Nanobody variants against ribosomal protein bL17

The target is the bacterial large ribosomal subunit protein bL17.

Target sequence: MRHKLAGRKFNRTSAHRQAMFKNMAVSLIEHELIKTTLPKAKDLRRVIEPMITHAKNNDTVAARRLAFARLRDRAAVQKLFAELAPRYQERAGGYVRILKCDFRAGDQAPMAYVELVDRPVAE

Starting nanobody, numbered sequentially along the chain: QLQLVESGGGLVQAGGSMRLSCAASGSGDFFLSGWHRQAPGKQRELVAAIAGSLPDYDDSVKGRFTISRDNTKNTVYLQMNSLKVEDTAVYYCARQERGEDGETYWGQGTQVTVSS

A model of the two together, with the target as the first chain:
Amino acid sequence: MRHKLAGRKFNRTSAHRQAMFKNMAVSLIEHELIKTTLPKAKDLRRVIEPMITHAKNNDTVAARRLAFARLRDRAAVQKLFAELAPRYQERAGGYVRILKCDFRAGDQAPMAYVELVDRPVAE
Amino acid sequence: QLQLVESGGGLVQAGGSMRLSCAASGSGDFFLSGWHRQAPGKQRELVAAIAGSLPDYDDSVKGRFTISRDNTKNTVYLQMNSLKVEDTAVYYCARQERGEDGETYWGQGTQVTVSS
């Protein structure tokens, strides 16, 4: 889960980056569709998919405590185990879809939407 | 070949309201839909977009315009309230297909003219 040197270097701002990804992870769990930059979307997928995989087969007090240590949000942990894990029991990974935004947005970095597959609102 | 058909434009007095519609011919699976506008002598600018049920607006129209979607009719709408003369432009519907490399389709444009 933690960042490697593949273009995402940790330094003295590592705590700030960790807080940012924690907040995005909570937002994705809560809303199931968020907008962010393409690099952040890719990083978020790497954080969220292992959490869902672990929750699918391991709903214990210890597993929920581990998830809380990463998310620091009780409602998000509850939804992860009670709603998302059961939803993806029959899916072998790939719970997150990244949708590149093709609309122009001034000189902004490439934007993307991150959604959970099979989320309740069909499009 | 999938086509977008825009309707609802025309002449309206300042302070008035107008609703634009953008229907897709065919069964495209669109993830992102939106409205752009181009005033005479200016560049095309994004006005509003909707991804799934998540709308986003340019600051100049926030609170006055509402984008919505009706999946049963494969149509996206732009409700424009409290119209101003500076909203006068050709409005273009754009819709992007779902997928990593989803194609973006554009409508032919519809004129909106706001008179004082």
């Amino acid at each position: 889960m933690r960042h490697k040197l593949a273009g995402r270097k940790f330094n003295r701002t590592s705590a700030h980056r960790q807080a940012m990804f924690k907040n995005m992870a909570v937002s994705l769990i809560e809303h199931e569709l968020i907008k962010t930059t393409l690099p952040k979307a890719k990083d978020l997928r790497r954080v969220i998919e292992p959490m869902i995989t672990h929750a699918k087969n391991n709903d214990t007090v210890a597993a929920r405590r581990l998830a809380f240590a990463r998310l620091r949000d009780r409602a998000a942990v509850q939804k992860l185990f009670a709603e998302l894990a059961p939803r993806y029991q029959e899916r072998a990974g790939g719970y997150v879809r990244i949708l590149k935004c093709d609309f122009r947005a001034g000189d902004q970095a490439p934007m993307a939407y991150v959604e959970l597959v099979d989320r309740p609102v069909a499009e | 070949q999938l086509q977008l058909v825009e309707s609802g434009g025309g002449l309206v007095q300042a302070g008035g309201s107008m609703r634009l519609s953008c229907a897709a011919s065919g069964s495209g699976d669109f993830f992102l839909s939106g409205w752009h506008r181009q005033a005479p002598g200016k560049q095309r600018e994004l006005v509003a977009a909707i991804a799934g049920s998540l709308p986003d607006y340019d600051d100049s129209v926030k609170g006055r315009f509402t984008i919505s979607r009706d999946n049963t009719k494969n149509t996206v709408y732009l409700q424009m309230n409290s119209l101003k003369v500076e909203d006068t432009a050709v409005y273009y519907c754009a819709r992007q297909e779902r997928g990593e490399d989803g194609e973006t389709y554009w409508g032919q444009g519809t004129q909106v003219t706001v008179s004082s």

Every structure and outcome here reflects how a prediction model sees the interface, rather than a laboratory measurement.

The first design combines G34L and R98T. Nanobody G34, in CDR1, grazes target F103, while R98, in CDR3, forms a salt bridge with target E115 near the target's like-charged R97. The pair is predicted to be strongly deleterious. No reliable pose emerges, so crowding at 34 and a lost salt bridge are only possible explanations.

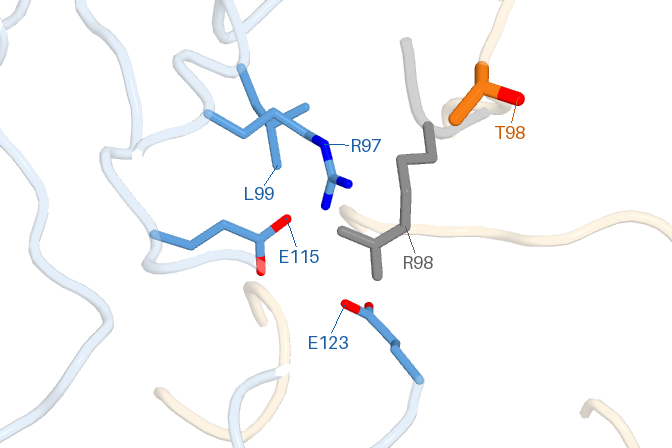
R98T laid onto the parent's pose, with the old side chain gray, the new one orange and target R97, L99 and E115 blue. Here and below, any dashes link polar atoms that lie close in one sampled model; the text goes by what most predictions agree on, which may be fewer bonds.

Next come L32Y in CDR1 and A94V in CDR3. L32 rests against target C101, F103 and Y113, and A94 also meets F103. This design comes out behind in the prediction and cannot be placed with confidence. Both side chains grow, perhaps leaving F103 too little room.

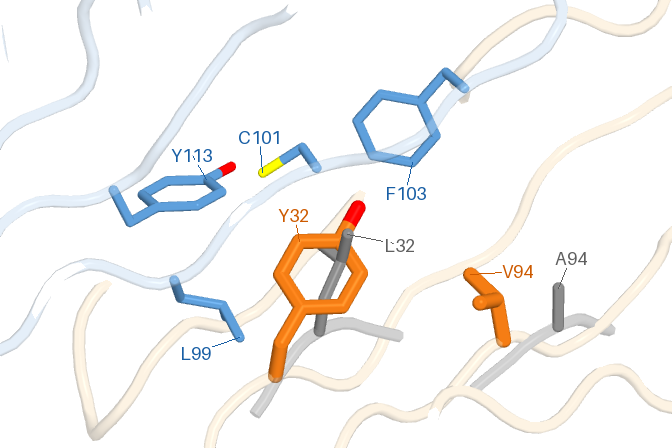
L32Y and A94V with target C101, F103 and Y113.

G34A and R98E alter the glycine beside target F103 and the arginine paired with target E115. The prediction puts this design far behind the parent sequence, with no dependable pose. Glutamate could repel E115, though the added methyl at 34 may also matter.

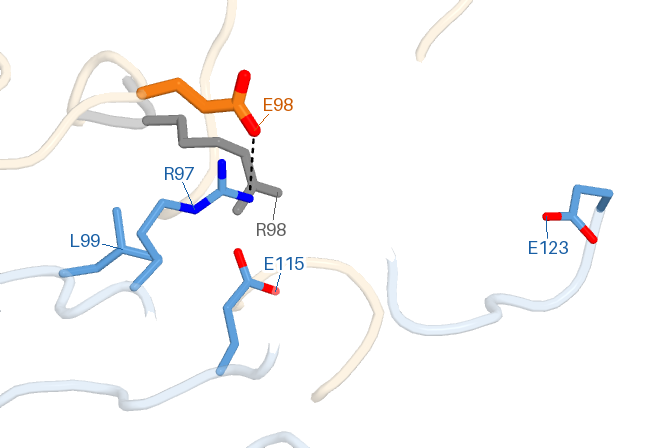
R98E with target R97, L99 and E115.

R98M changes only the arginine that pairs with target E115. It is predicted to be deleterious, and the pose is uncertain. Methionine is long but uncharged, which suggests that length cannot substitute for the salt bridge.

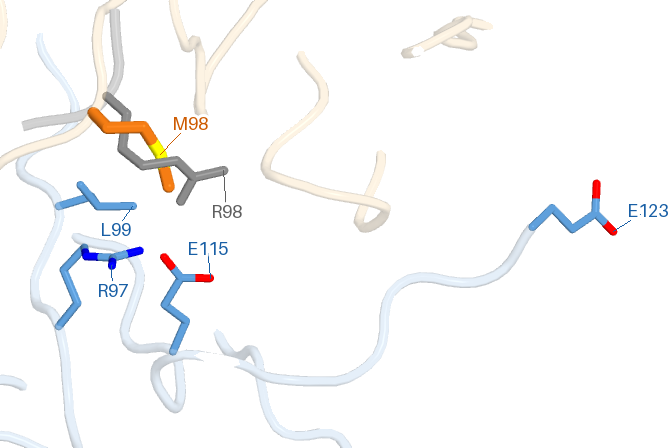
R98M with target R97, L99 and E115.

F31I replaces a CDR1 ring lying against target L99 and Y113, while D56E lengthens the CDR2 acid paired with target K35. Together they come out far behind in the prediction. Without a trustworthy pose, lost aromatic packing is a plausible cause, but the mutations cannot be separated.

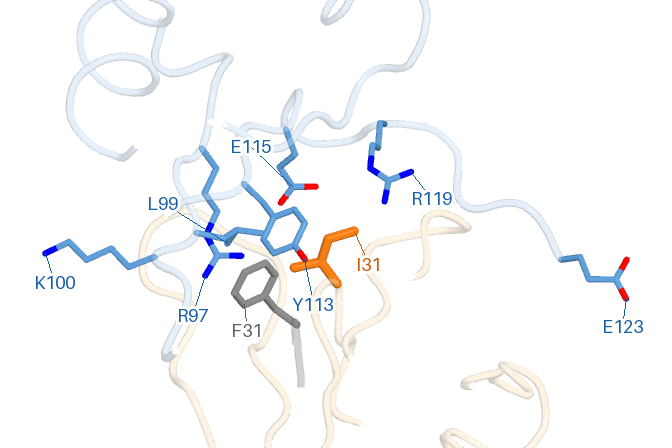
F31I with target L99, Y113 and E115.

S33E alters a CDR1 serine that only brushes target F103. The mutation is predicted to be neutral and is not kept. Glutamate makes the same marginal contact, so this side chain probably contributes little.

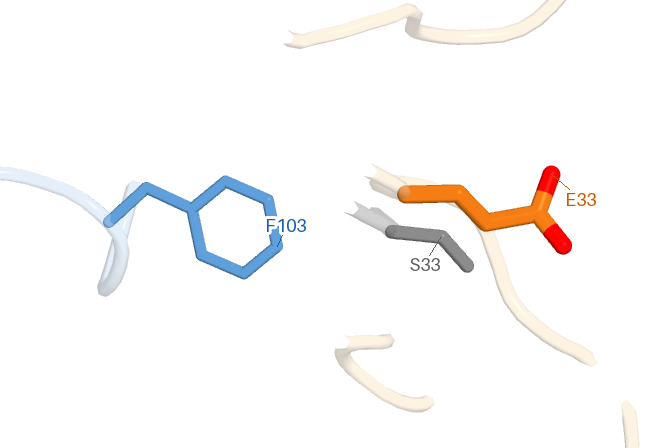
S33E with target F103.

Another design pairs D56E with G99S in CDR3. D56 forms the salt bridge to target K35, and G99 skims target L99. This combination is predicted to be beneficial and becomes the parent sequence. E56 keeps the bridge and also packs against K35, while S99 remains peripheral. Glutamate's extra reach may help, although serine could also restrain the loop.

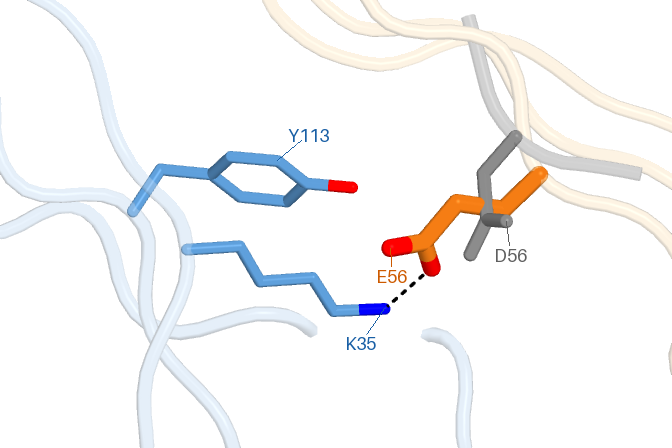
D56E with target K35 and Y113.

G52V and R98S follow. G52, in CDR2, lightly contacts target L33 and R119. R98 bridges to target E115 and, in this parent, leans on target L99. The design comes out behind in the prediction. V52 gains packing against target L33, R119 and V121, but S98 loses the bridge and scarcely reaches L99. That loss may outweigh both the new packing and any relief from the target's positive R97 and R119.

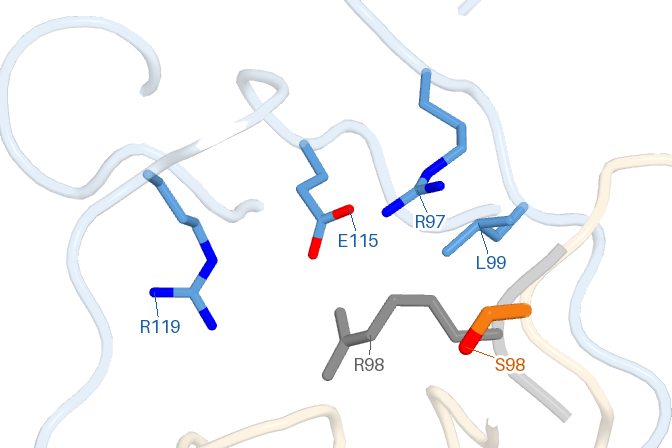
R98S with target R97, L99, E115 and R119.

F31I is now combined with S53G in CDR2. Here F31 contacts target L33, L99 and Y113, whereas S53 has no consistent partner. The pair is predicted to be deleterious. I31 retains only L99, and G53 gains no partner. Isoleucine seems unable to cover the patch that the ring spans, though glycine's flexibility could contribute.

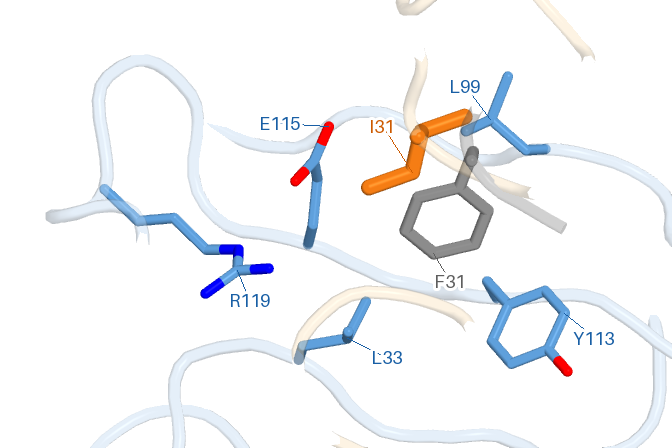
F31I with target L33, L99 and Y113.

G52R and Q96D change the glycine near target L33 and R119 and a CDR3 glutamine that hydrogen bonds to the backbone of target K100 and D102. The design falls far behind in the prediction and has no convincing pose. Arginine might be repelled by R119, and aspartate is shorter than glutamine and lacks its hydrogen bond donor.

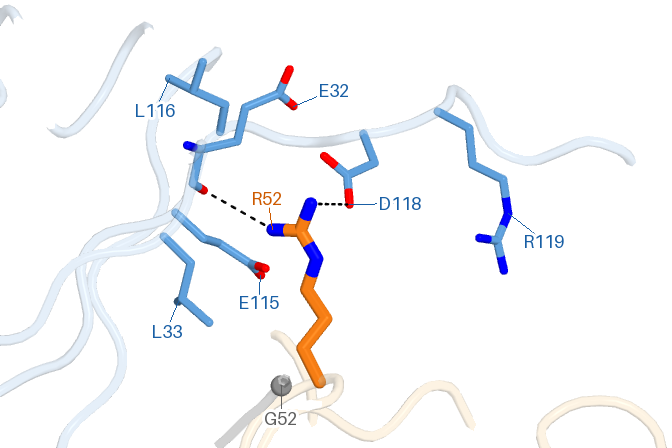
G52R with target E32, L33, D118 and R119.

Q96F alone replaces that glutamine, which packs against target D102 as well as bonding to the backbone. It is predicted to be strongly deleterious. The pose is unresolved, but a phenyl ring cannot reproduce an amide's hydrogen bonds and may be too bulky here.

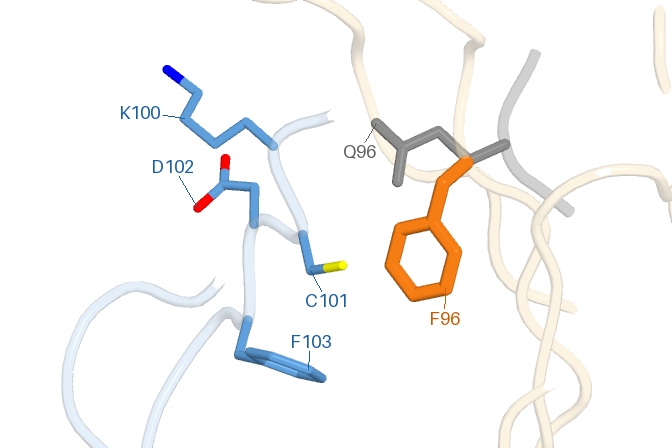
Q96F with target K100, C101, D102 and F103.

P55I swaps a CDR2 proline that makes no lasting contact with the target. It comes out ahead in the prediction and joins the parent sequence. Isoleucine has no stable partner either, so the contacts do not explain the gain. Removing proline might let the neighboring nanobody residues L54 and E56 settle better.

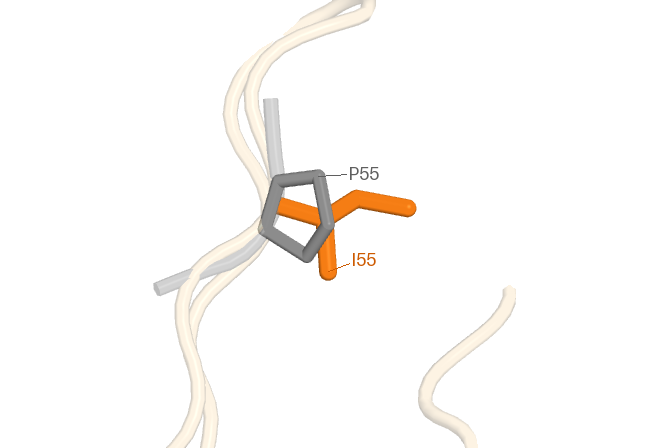
P55I, with no target residue close enough to be drawn.

S53R comes with E100R in CDR3. In the current parent, S53 just reaches target L33, and E100 grazes target I98 and L99. The pair is predicted to be beneficial, and both mutations carry forward. R53 lies against target H31 and hydrogen bonds to the backbone of L33, while R100 has no persistent contact. The new contacts at 53 offer a likely explanation, but the charge reversal at 100 is not tested separately.

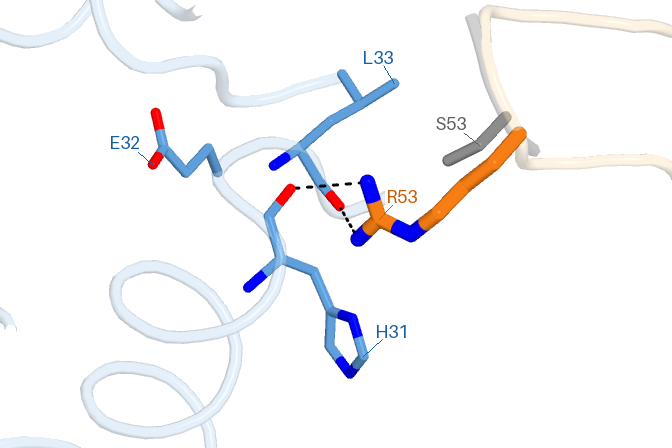
S53R with target H31, E32 and L33.

L32Y on its own changes the leucine nestled among target C101, F103 and Y113. This design comes out far behind in the prediction. Y32 keeps F103 and Y113 but loses C101. Nanobody L46 and A49 lose their packing on F103 as T104 gains it, and R53 gives up its backbone hydrogen bond and sits near the target's like-charged R119. The larger ring appears to shift the wider interface.

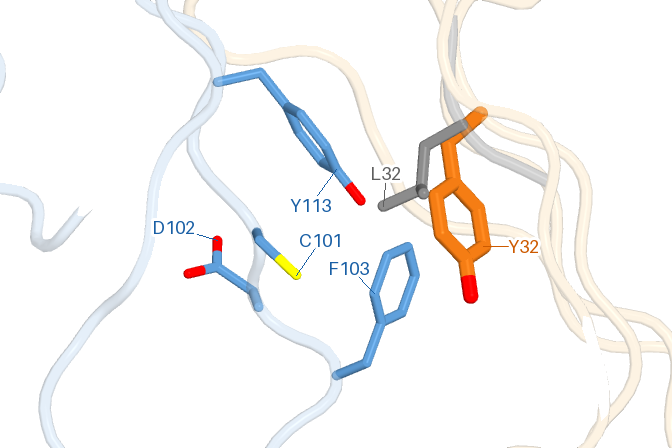
L32Y with target C101, D102, F103 and Y113.

F31S and R53K replace the ring on target L99 and Y113 and the arginine that engages target H31 and L33. They are predicted to be strongly deleterious, leaving no reliable pose. Serine offers little hydrophobic surface, and lysine may not mimic arginine's flat, hydrogen bonding tip. Either could be responsible.

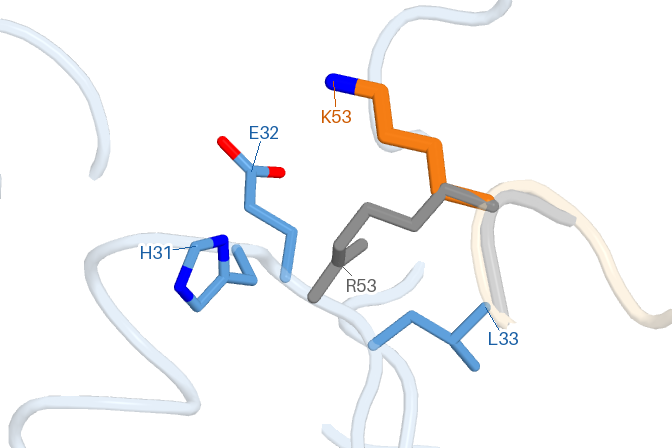
R53K laid onto the parent's pose, with target H31, E32 and L33.

G34F puts a ring where glycine lies at the edge of target F103. The prediction leaves it far behind the parent sequence, with no clear placement. Every design that enlarges position 34 fares much worse, suggesting that F103 needs the space glycine leaves.

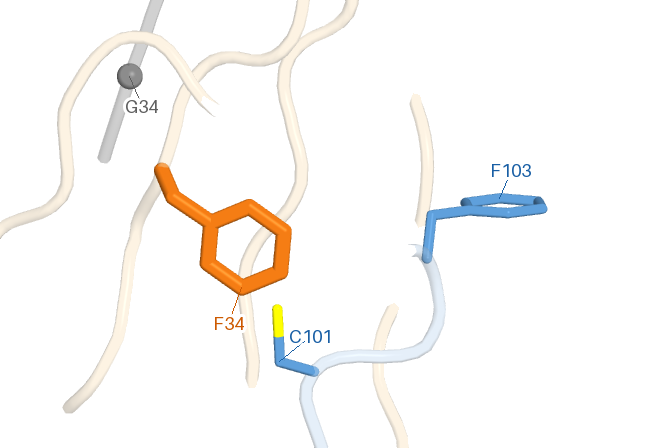
G34F with target C101 and F103.

The best design overall carries S53R, P55I, D56E, G99S and E100R. It comes out far ahead of the start in the prediction, with a confidently modelled interface.

Its sequence: QLQLVESGGGLVQAGGSMRLSCAASGSGDFFLSGWHRQAPGKQRELVAAIAGRLIEYDDSVKGRFTISRDNTKNTVYLQMNSLKVEDTAVYYCARQERSRDGETYWGQGTQVTVSS

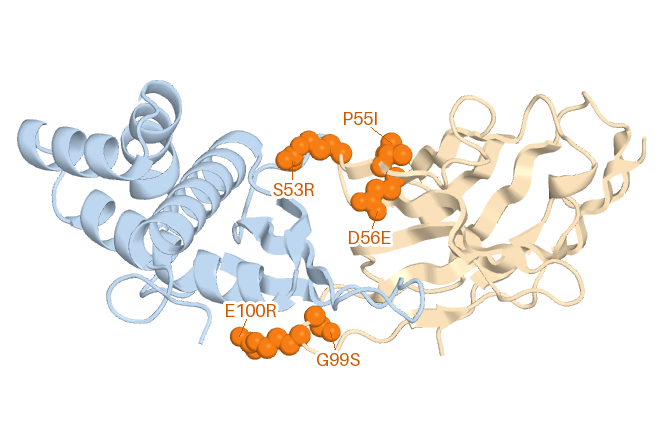
The final complex, with the target pale blue, the nanobody pale orange and side chains that differ from the start as orange spheres.

The predictions favor a binder that fits closely around target F103 and covers the hydrophobic strand surface formed by target L33, L99 and Y113. Nanobody L32, H36, L46, A49 and A94 surround F103, with G34 apparently leaving room for it. An aromatic F31, together with L32, A51 and L54, covers the strands.

Around that core, the favored polar residues are Q96 for the backbone of target K100 and D102, R98 for target E115, and an acid at 56 for target K35. The best design also uses R53 to reach target H31 and the L33 backbone, and isoleucine is favored over proline at 55 despite having no steady contact. The predictions argue against adding bulk at 32 or 34, giving up the ring at 31, replacing the amide at 96, or removing the positive charge at 98.